The target was a YokE-like PH domain-containing protein from Bacillaceae, and the sequence used may be just one domain of it. Its site lay mostly on beta strands, where an accessible stretch of backbone and several polar and charged side chains adjoined an aromatic patch.

Target sequence: MKAIYSQPYLIVNREIINNEQIYLQSEKYIFLFVDQIITSKDKFNIEEVLDLSYKLLSTNYCLLYLHTNQGIFTYKVESPPDKFIEEFVKLKRTY

Starting minibinder, 82 residues: MSKIILEVEFEENGKTVRKTFEFDDLEELLEAIKEFYKRGALSVRVEHGDLDRLLRFEFDFPEENEDALEVFLEIVKRKIEN

Predicted structure:
Amino acid sequence: MKAIYSQPYLIVNREIINNEQIYLQSEKYIFLFVDQIITSKDKFNIEEVLDLSYKLLSTNYCLLYLHTNQGIFTYKVESPPDKFIEEFVKLKRTY
Amino acid sequence: MSKIILEVEFEENGKTVRKTFEFDDLEELLEAIKEFYKRGALSVRVEHGDLDRLLRFEFDFPEENEDALEVFLEIVKRKIEN
């Protein structure tokens, strides 16, 4: 099955190198499929995801919200996730 | 091509173990990730580049979803080749 879209999001890992703490940023992904949305360790049937929205926090990043029947899941993204939302809306209109 | 670092997380004897591997060939890296998935690894992290331009990609292996793994591998390949 091919993903319709892959939305990158950011996590911050705390690393201890040479007895010093540093913070490194990693990319993880939200995968949009026809029938489901899969994140790292979460997966949702597409019916369980009610809406996508975001809040611009700065010129550097946004918070993306997945509104689901299990609650709201929040992801830090580097820019407005307009394409991801567009593809999600198109998918919800089909059927 | 500069070195690619793969960190793999898995369970041994009820404890989480992390091992680090180095690759200088992208295809060998992608094959290794697939092999660790088959062996039941929990997650991988791929790092490439210097601290100033460090690419870091993480993937938690989903139970029974090889489609997500294949998309991750394509993303890693595209990002490192470009």
């Amino acid at each position: 099955m091919k993903a319709i879209y892959s939305q990158p999001y950011l996590i911050v890992n705390r690393e201890i190198i040479n007895n010093e703490q540093i913070y490194l940023q990693s990319e993880k992904y939200i995968f949009l499929f026809v029938d489901q949305i899969i994140t790292s360790k979460d997966k949702f049937n597409i019916e369980e995801v009610l809406d996508l929205s975001y809040k611009l926090l700065s010129t550097n990043y946004c918070l993306l919200y997945l509104h689901t029947n299990q609650g709201i899941f929040t992801y830090k993204v580097e820019s407005p996730p307009d394409k991801f939302i567009e593809e999600f809306v198109k998918l919800k209109r089909t059927y | 091509m500069s070195k690619i670092i793969l960190e793999v997380e898995f369970e041994e004897n009820g404890k989480t173990v992390r091992k680090t591997f180095e690759f200088d060939d992208l295809e060998e890296l992608l094959e290794a990730i697939k092999e660790f998935y088959k062996r039941g690894a929990l997650s991988v992290r791929v790092e490439h580049g210097d601290l100033d331009r460090l690419l870091r990609f993480e993937f938690d292996f989903p139970e029974e979803n090889e489609d997500a793994l294949e998309v991750f591998l394509e993303i890693v390949k595209r990002k490192i080749e470009n």

Every structure here was predicted, and every binding outcome came from scoring those modelled interfaces, with nothing measured.

In the starting model, the binder's fourth strand paired with the target through backbone hydrogen bonds from R56 and E58 to target E27. Binder R45 and R56 formed salt bridges with target E15, and binder D60 formed one with target K28. Alongside, the binder's second helix rested on target M1, A3, Y29, F31 and F33. At each step a script made one or more swaps in the incumbent, the best design up to that point.

The run began with R56L. This fourth-strand arginine had paired with target E15, lain against L24 and S26, and hydrogen-bonded to S26 and the backbone of Q25 and E27. Computed binding went down sharply, and the variant could not be placed reliably on the target. Leucine lacks both the reach and the charge of arginine, which probably undid the polar network.

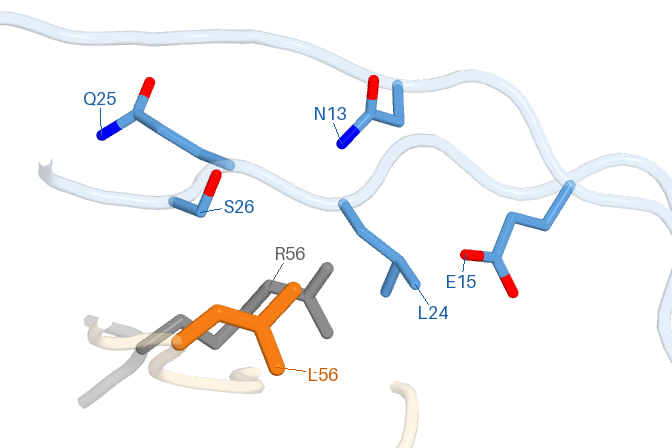
R56L is shown with the old side chain in gray, the new one in orange, and target N13, E15, L24, Q25 and S26 in blue. Throughout, dashed lines are the polar contacts of just the one model drawn; a bond that most other predictions lack is treated as absent in the text.

F59Y added a hydroxyl to a fourth-strand ring that rested on target F31. The swap was predicted to weaken binding greatly, and no dependable pose emerged. The hydroxyl may have landed in a nonpolar spot with no hydrogen-bond partner to repay its loss of water.

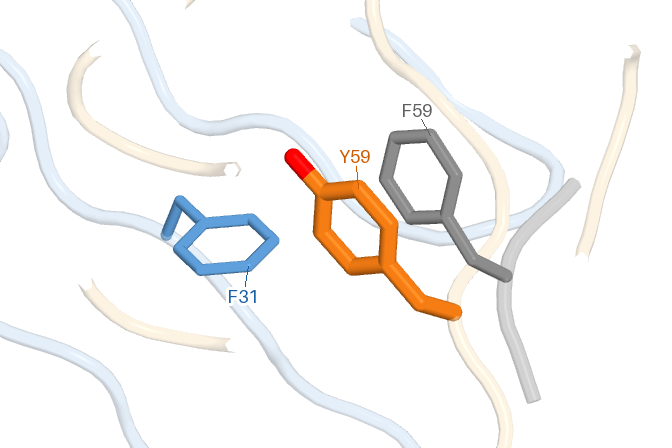
F59Y is shown beside target F31.

E63A trimmed a loop glutamate that only grazed target K43. It was computed to be favorable and gave a new incumbent. The alanine held no lasting contact with the target, although binder L54 now met target L24. The effect was presumably indirect, since the local contacts did not explain it.

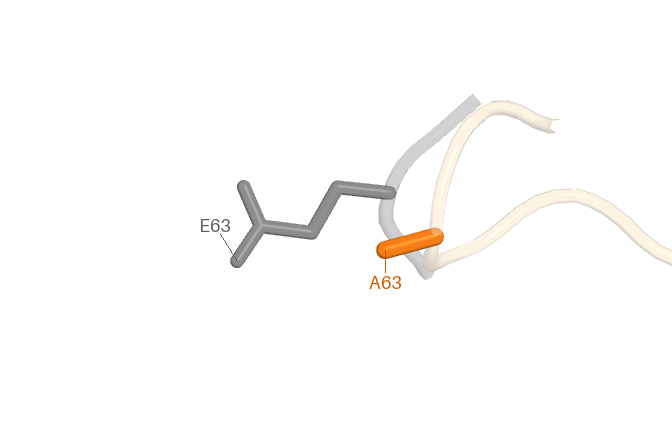
E63A is shown with no target residue near enough to draw.

In the same loop, N65D put a negative charge on a residue that brushed target F33, Q36 and I38. This was predicted to be strongly deleterious, leaving the binder without a convincing placement. A carboxylate may have been costly beside that largely nonpolar surface.

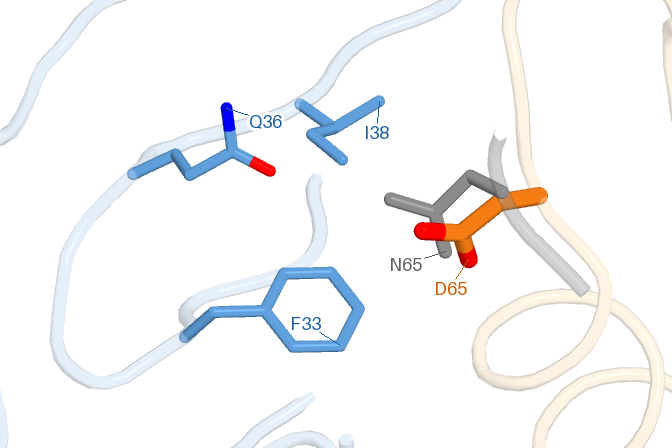
N65D appears with target F33, Q36 and I38.

P62V replaced a loop proline that had no persistent contact with the target. The variant was far inferior by the score, and its docking was uncertain. No lost contact accounted for this, but proline restricts the backbone and may have shaped the connection between strand and helix.

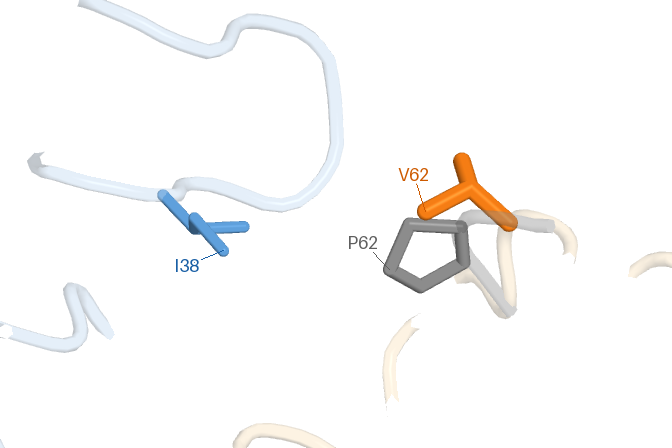
P62V is laid onto the earlier design's pose, near target I38.

Back on the fourth strand, E58L changed a glutamate that hydrogen-bonded to target N13 and S26, leaned on S26 and K28, and paired with the E27 backbone. Computed binding fell steeply, with no trustworthy complex. Leucine's side chain cannot accept hydrogen bonds, a likely handicap on this polar stretch.

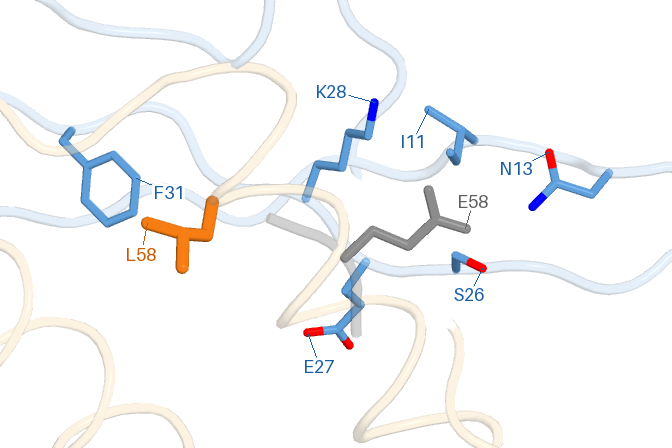
E58L is overlaid on the earlier pose, among target N13, S26, E27 and K28.

Next door, F57L replaced a phenylalanine in only glancing contact with target E27 and Y29. The swap was predicted to strengthen binding and joined E63A in the incumbent. The leucine settled against target E27, and binder D60 regained a hydrogen bond to target S40, while the contact between binder L54 and target L24 disappeared. A smaller side chain perhaps let the paired strands sit more comfortably.

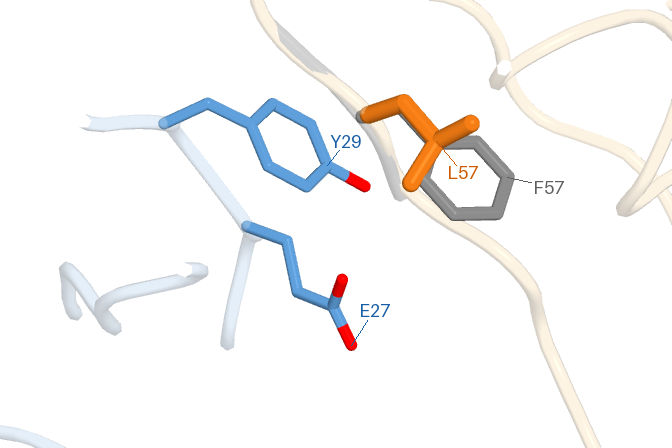
F57L is shown with target E27 and Y29.

In the second helix, V71Y enlarged a valine nestled among target A3, F31 and F33. It was computed to be highly unfavorable. The tyrosine touched target K2, A3 and F31 and hydrogen-bonded to the A3 backbone, but lost F33. Despite the new contacts, its bulk probably kept the helix from seating well.

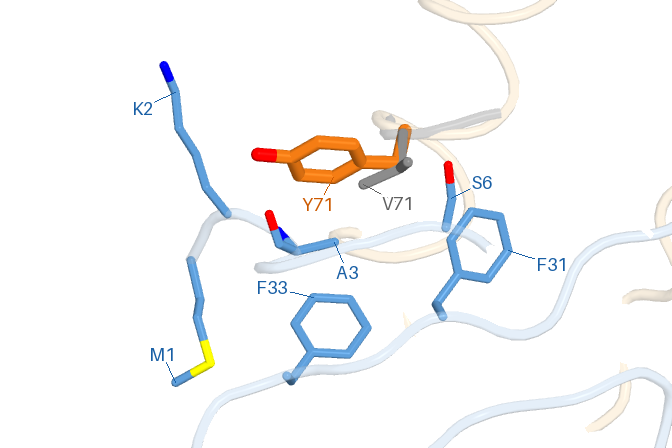
V71Y appears among target K2, A3, F31 and F33.

A turn earlier, D67I altered an aspartate that lay against target M1 and F33 and hydrogen-bonded to the M1 backbone. Computed binding went down. Isoleucine kept both packing contacts but lost the hydrogen bond. That loss apparently outweighed a new salt bridge from binder E64 to target K43 and a new contact from binder I75 to target F31.

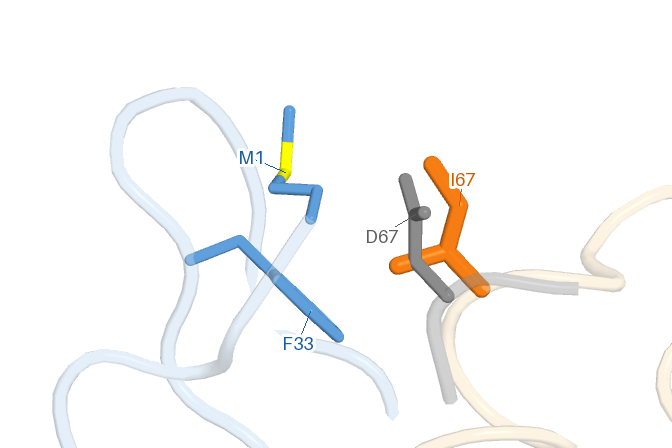
D67I is drawn beside target M1 and F33.

R56Y put an aromatic ring in place of the arginine that engaged target E15 and S26. The result was much inferior by the score. Tyrosine still covered target L24 and S26 and made backbone hydrogen bonds with Q25 and E27, but the E15 salt bridge and S26 hydrogen bond were gone. Binder E58 gained a salt bridge to target K28, while binder D60 lost its bond to target S40. Packing and strand pairing seemed unable to replace arginine's polar contacts.

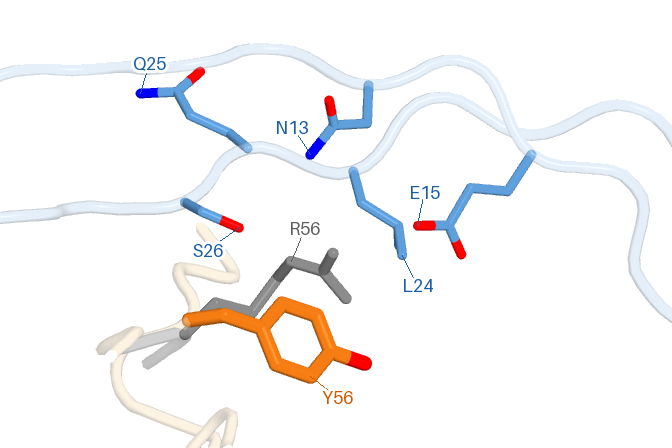
R56Y is shown with target E15, L24, Q25 and S26.

E58I exchanged the glutamate bonded to target N13 and S26 for a beta-branched hydrophobe. It was predicted to weaken binding severely, and no reliable pose was found. Isoleucine generally suits strands, so this again pointed to the missing polar group.

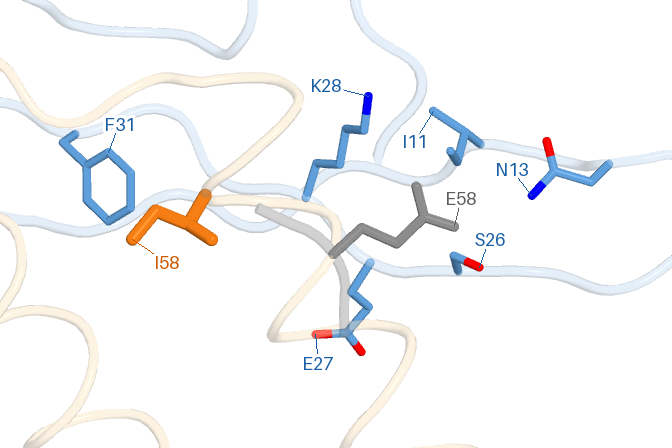
E58I is superimposed on the earlier pose, with target N13, S26, E27 and K28.

I75G removed the helix side chain that rested on target Y29. Computed binding dropped a long way, and the binder's position became uncertain. Glycine offers almost no packing surface and tends to destabilize helices, and either could have mattered.

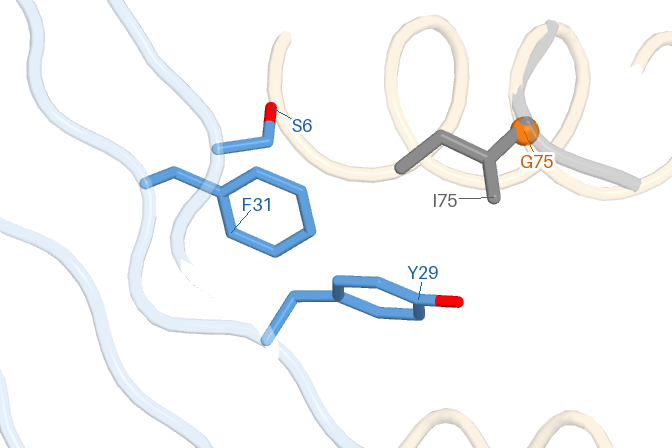
I75G is laid onto the earlier pose, near target S6, Y29 and F31.

L57F+E58P changed both the leucine against target E27 and the glutamate bonded to target N13, S26 and E27. The pair was predicted to be very deleterious and yielded no credible complex. Restoring phenylalanine undid an earlier gain, but that residue had been compatible with docking. Proline, which has no backbone NH for strand pairing, was therefore a plausible further cause, though it was not tried alone.

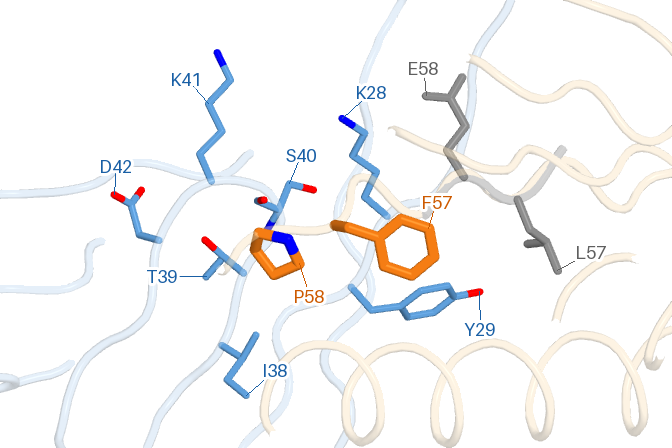
L57F+E58P is overlaid on the earlier pose, with target K28, Y29, I38, S40 and K41.

R56M gave a flexible, uncharged side chain to the position that paired with target E15. It was computed to be unfavorable, though less so than leucine or tyrosine had been. Methionine preserved the contacts with target L24 and S26 and the E27 backbone pairing, but lost the bonds to E15, Q25 and S26. It probably mimicked arginine's aliphatic stem without supplying its charged tip.

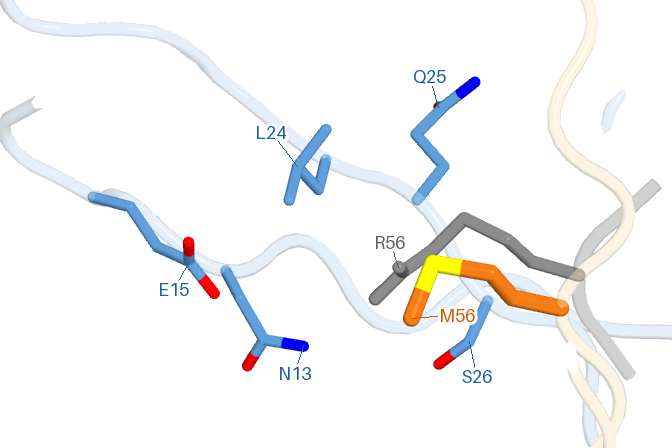
R56M appears with target E15, L24, Q25 and S26.

R56A cut the same arginine, which spanned target E15, L24 and S26, back to a methyl group. Computed binding went down heavily. Alanine retained only its contact with target S26 and the E27 backbone pairing. Binder R45 picked up a hydrogen bond to target S26 and binder E58 a salt bridge to target K28, while binder D60 lost its bond to target S40. Both length and charge thus appeared to matter at position 56.

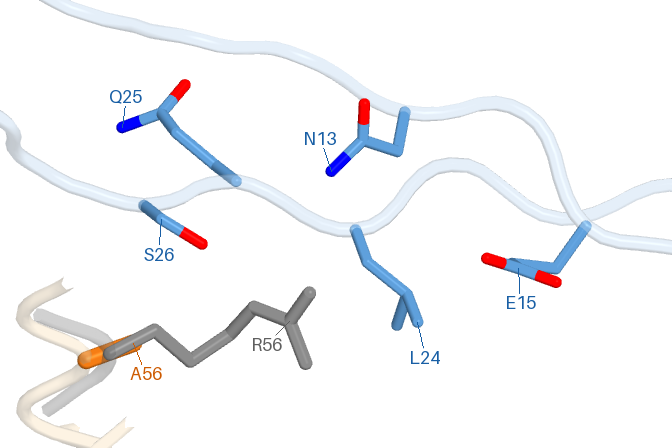
R56A is drawn among target E15, L24, Q25 and S26.

L57I moved the branch point of the side chain lying on target E27. This variant was inferior by the score. Isoleucine contacted target Y29 instead, binder F72 lost its hold on that ring, and binder I75 reached target F31. Branching near the backbone may have disturbed how strand and helix shared the aromatic patch.

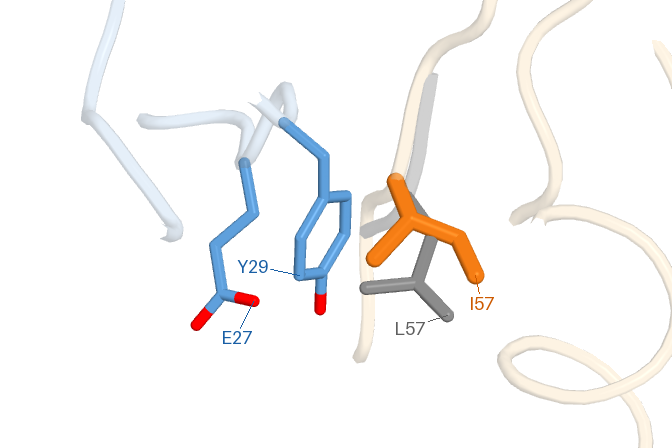
L57I is shown beside target E27 and Y29.

V71A+K79R altered the second helix at the valine touching target A3, F31 and F33 and at a lysine salt-bridged to target E27. The combination was predicted to be beneficial, and both swaps entered the incumbent. A71 touched only target F31, R79 kept the salt bridge, and binder I75 gained contact with target F31. Alanine may have let the helix settle closer, or arginine may have formed a better ion pair, but the step could not separate their contributions.

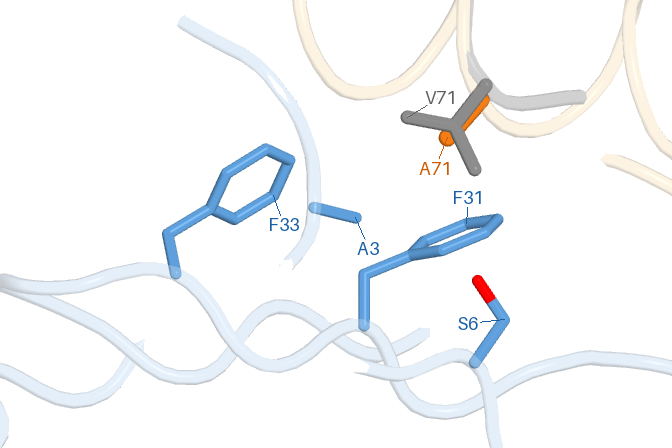
V71A is shown with target A3, S6, F31 and F33.

A71F then placed a large ring where the alanine met target F31. Computed binding declined. Phenylalanine reached target A3, S6 and F31, and binder R56 added a contact with target Q25, but binder L57, A68 and I75 lost their contacts with target Y29, I38 and F31, respectively. As with tyrosine, bulk here seemed to buy local contacts at the expense of the wider fit.

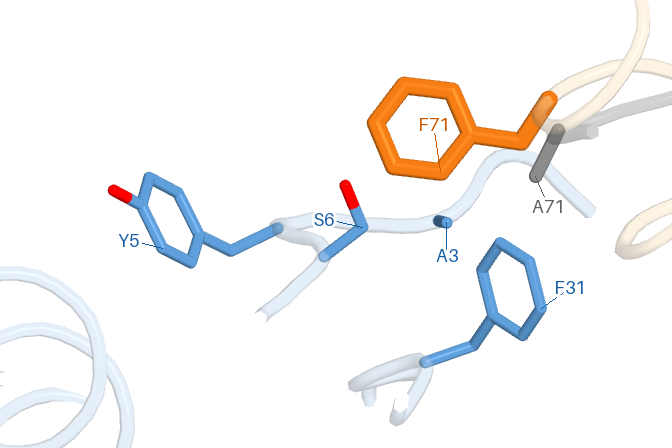
A71F appears among target A3, Y5, S6 and F31.

R45E+D60E reversed the charge of the third-strand arginine paired with target E15 and lengthened the fourth-strand aspartate bonded to target K28 and S40. Together they were predicted to weaken binding. E45 hydrogen-bonded to target S26, while binder R56 and E58 lost their hydrogen bonds to it, and neither position 45 nor R56 paired with target E15 any longer. E60 kept the target K28 salt bridge and touched S40 and K41, but lost the S40 hydrogen bond. An acid near target E15 plausibly upset the network, although neither swap was tested separately.

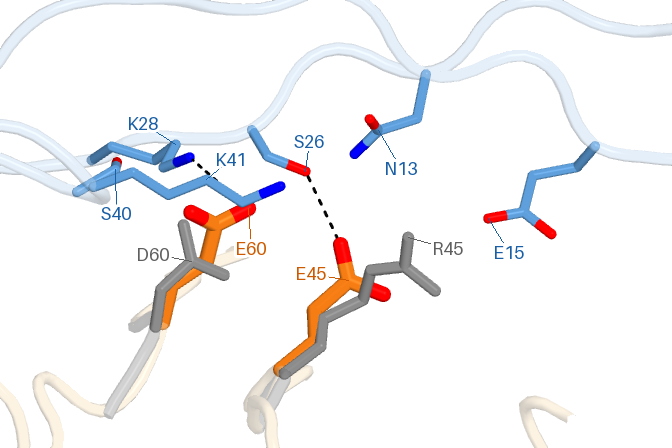
R45E+D60E is shown with target E15, S26, K28, S40 and K41.

The best design overall carried F57L+E63A+V71A+K79R. It was far superior to the start by the score, and its interface was predicted with confidence.

Final sequence: MSKIILEVEFEENGKTVRKTFEFDDLEELLEAIKEFYKRGALSVRVEHGDLDRLLRLEFDFPAENEDALEAFLEIVKRRIEN

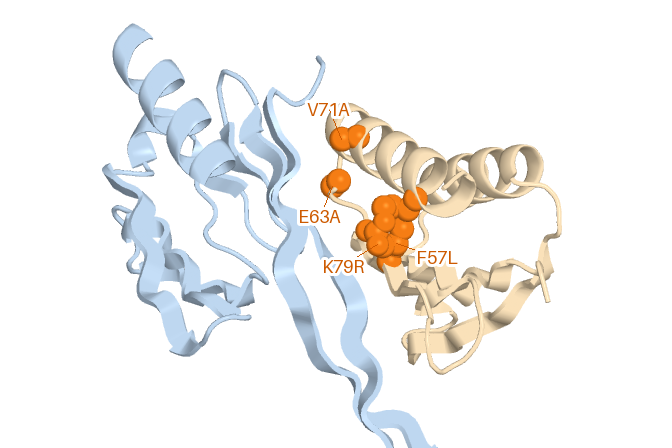
The whole final complex is shown with the target in pale blue, the binder in pale orange, and the side chains that differ from the start as orange spheres.

The predictions favored a binder strand that paired with the backbone of target E27 and matched the polar surface around it. That meant arginine at binder position 56 for target E15 and S26, and glutamate at 58 for target N13 and S26. Binder R45 and D60 completed the network at target E15, K28 and S40, though they were only tested together. On the same strand, leucine was preferred at 57 and phenylalanine at 59.

On the helix, the models favored aspartate at 67 for the target M1 backbone and isoleucine at 75 against target Y29 and F31, with alanine at 71 and arginine at 79 as a combination. In the binder loop they preferred P62, A63 and N65, despite scant direct contact. The changes to avoid, by these predictions, were uncharged replacements at 56, hydrophobes or proline at 58, a hydroxyl on the ring at 59, aspartate at 65, aromatic bulk at 71 and glycine at 75.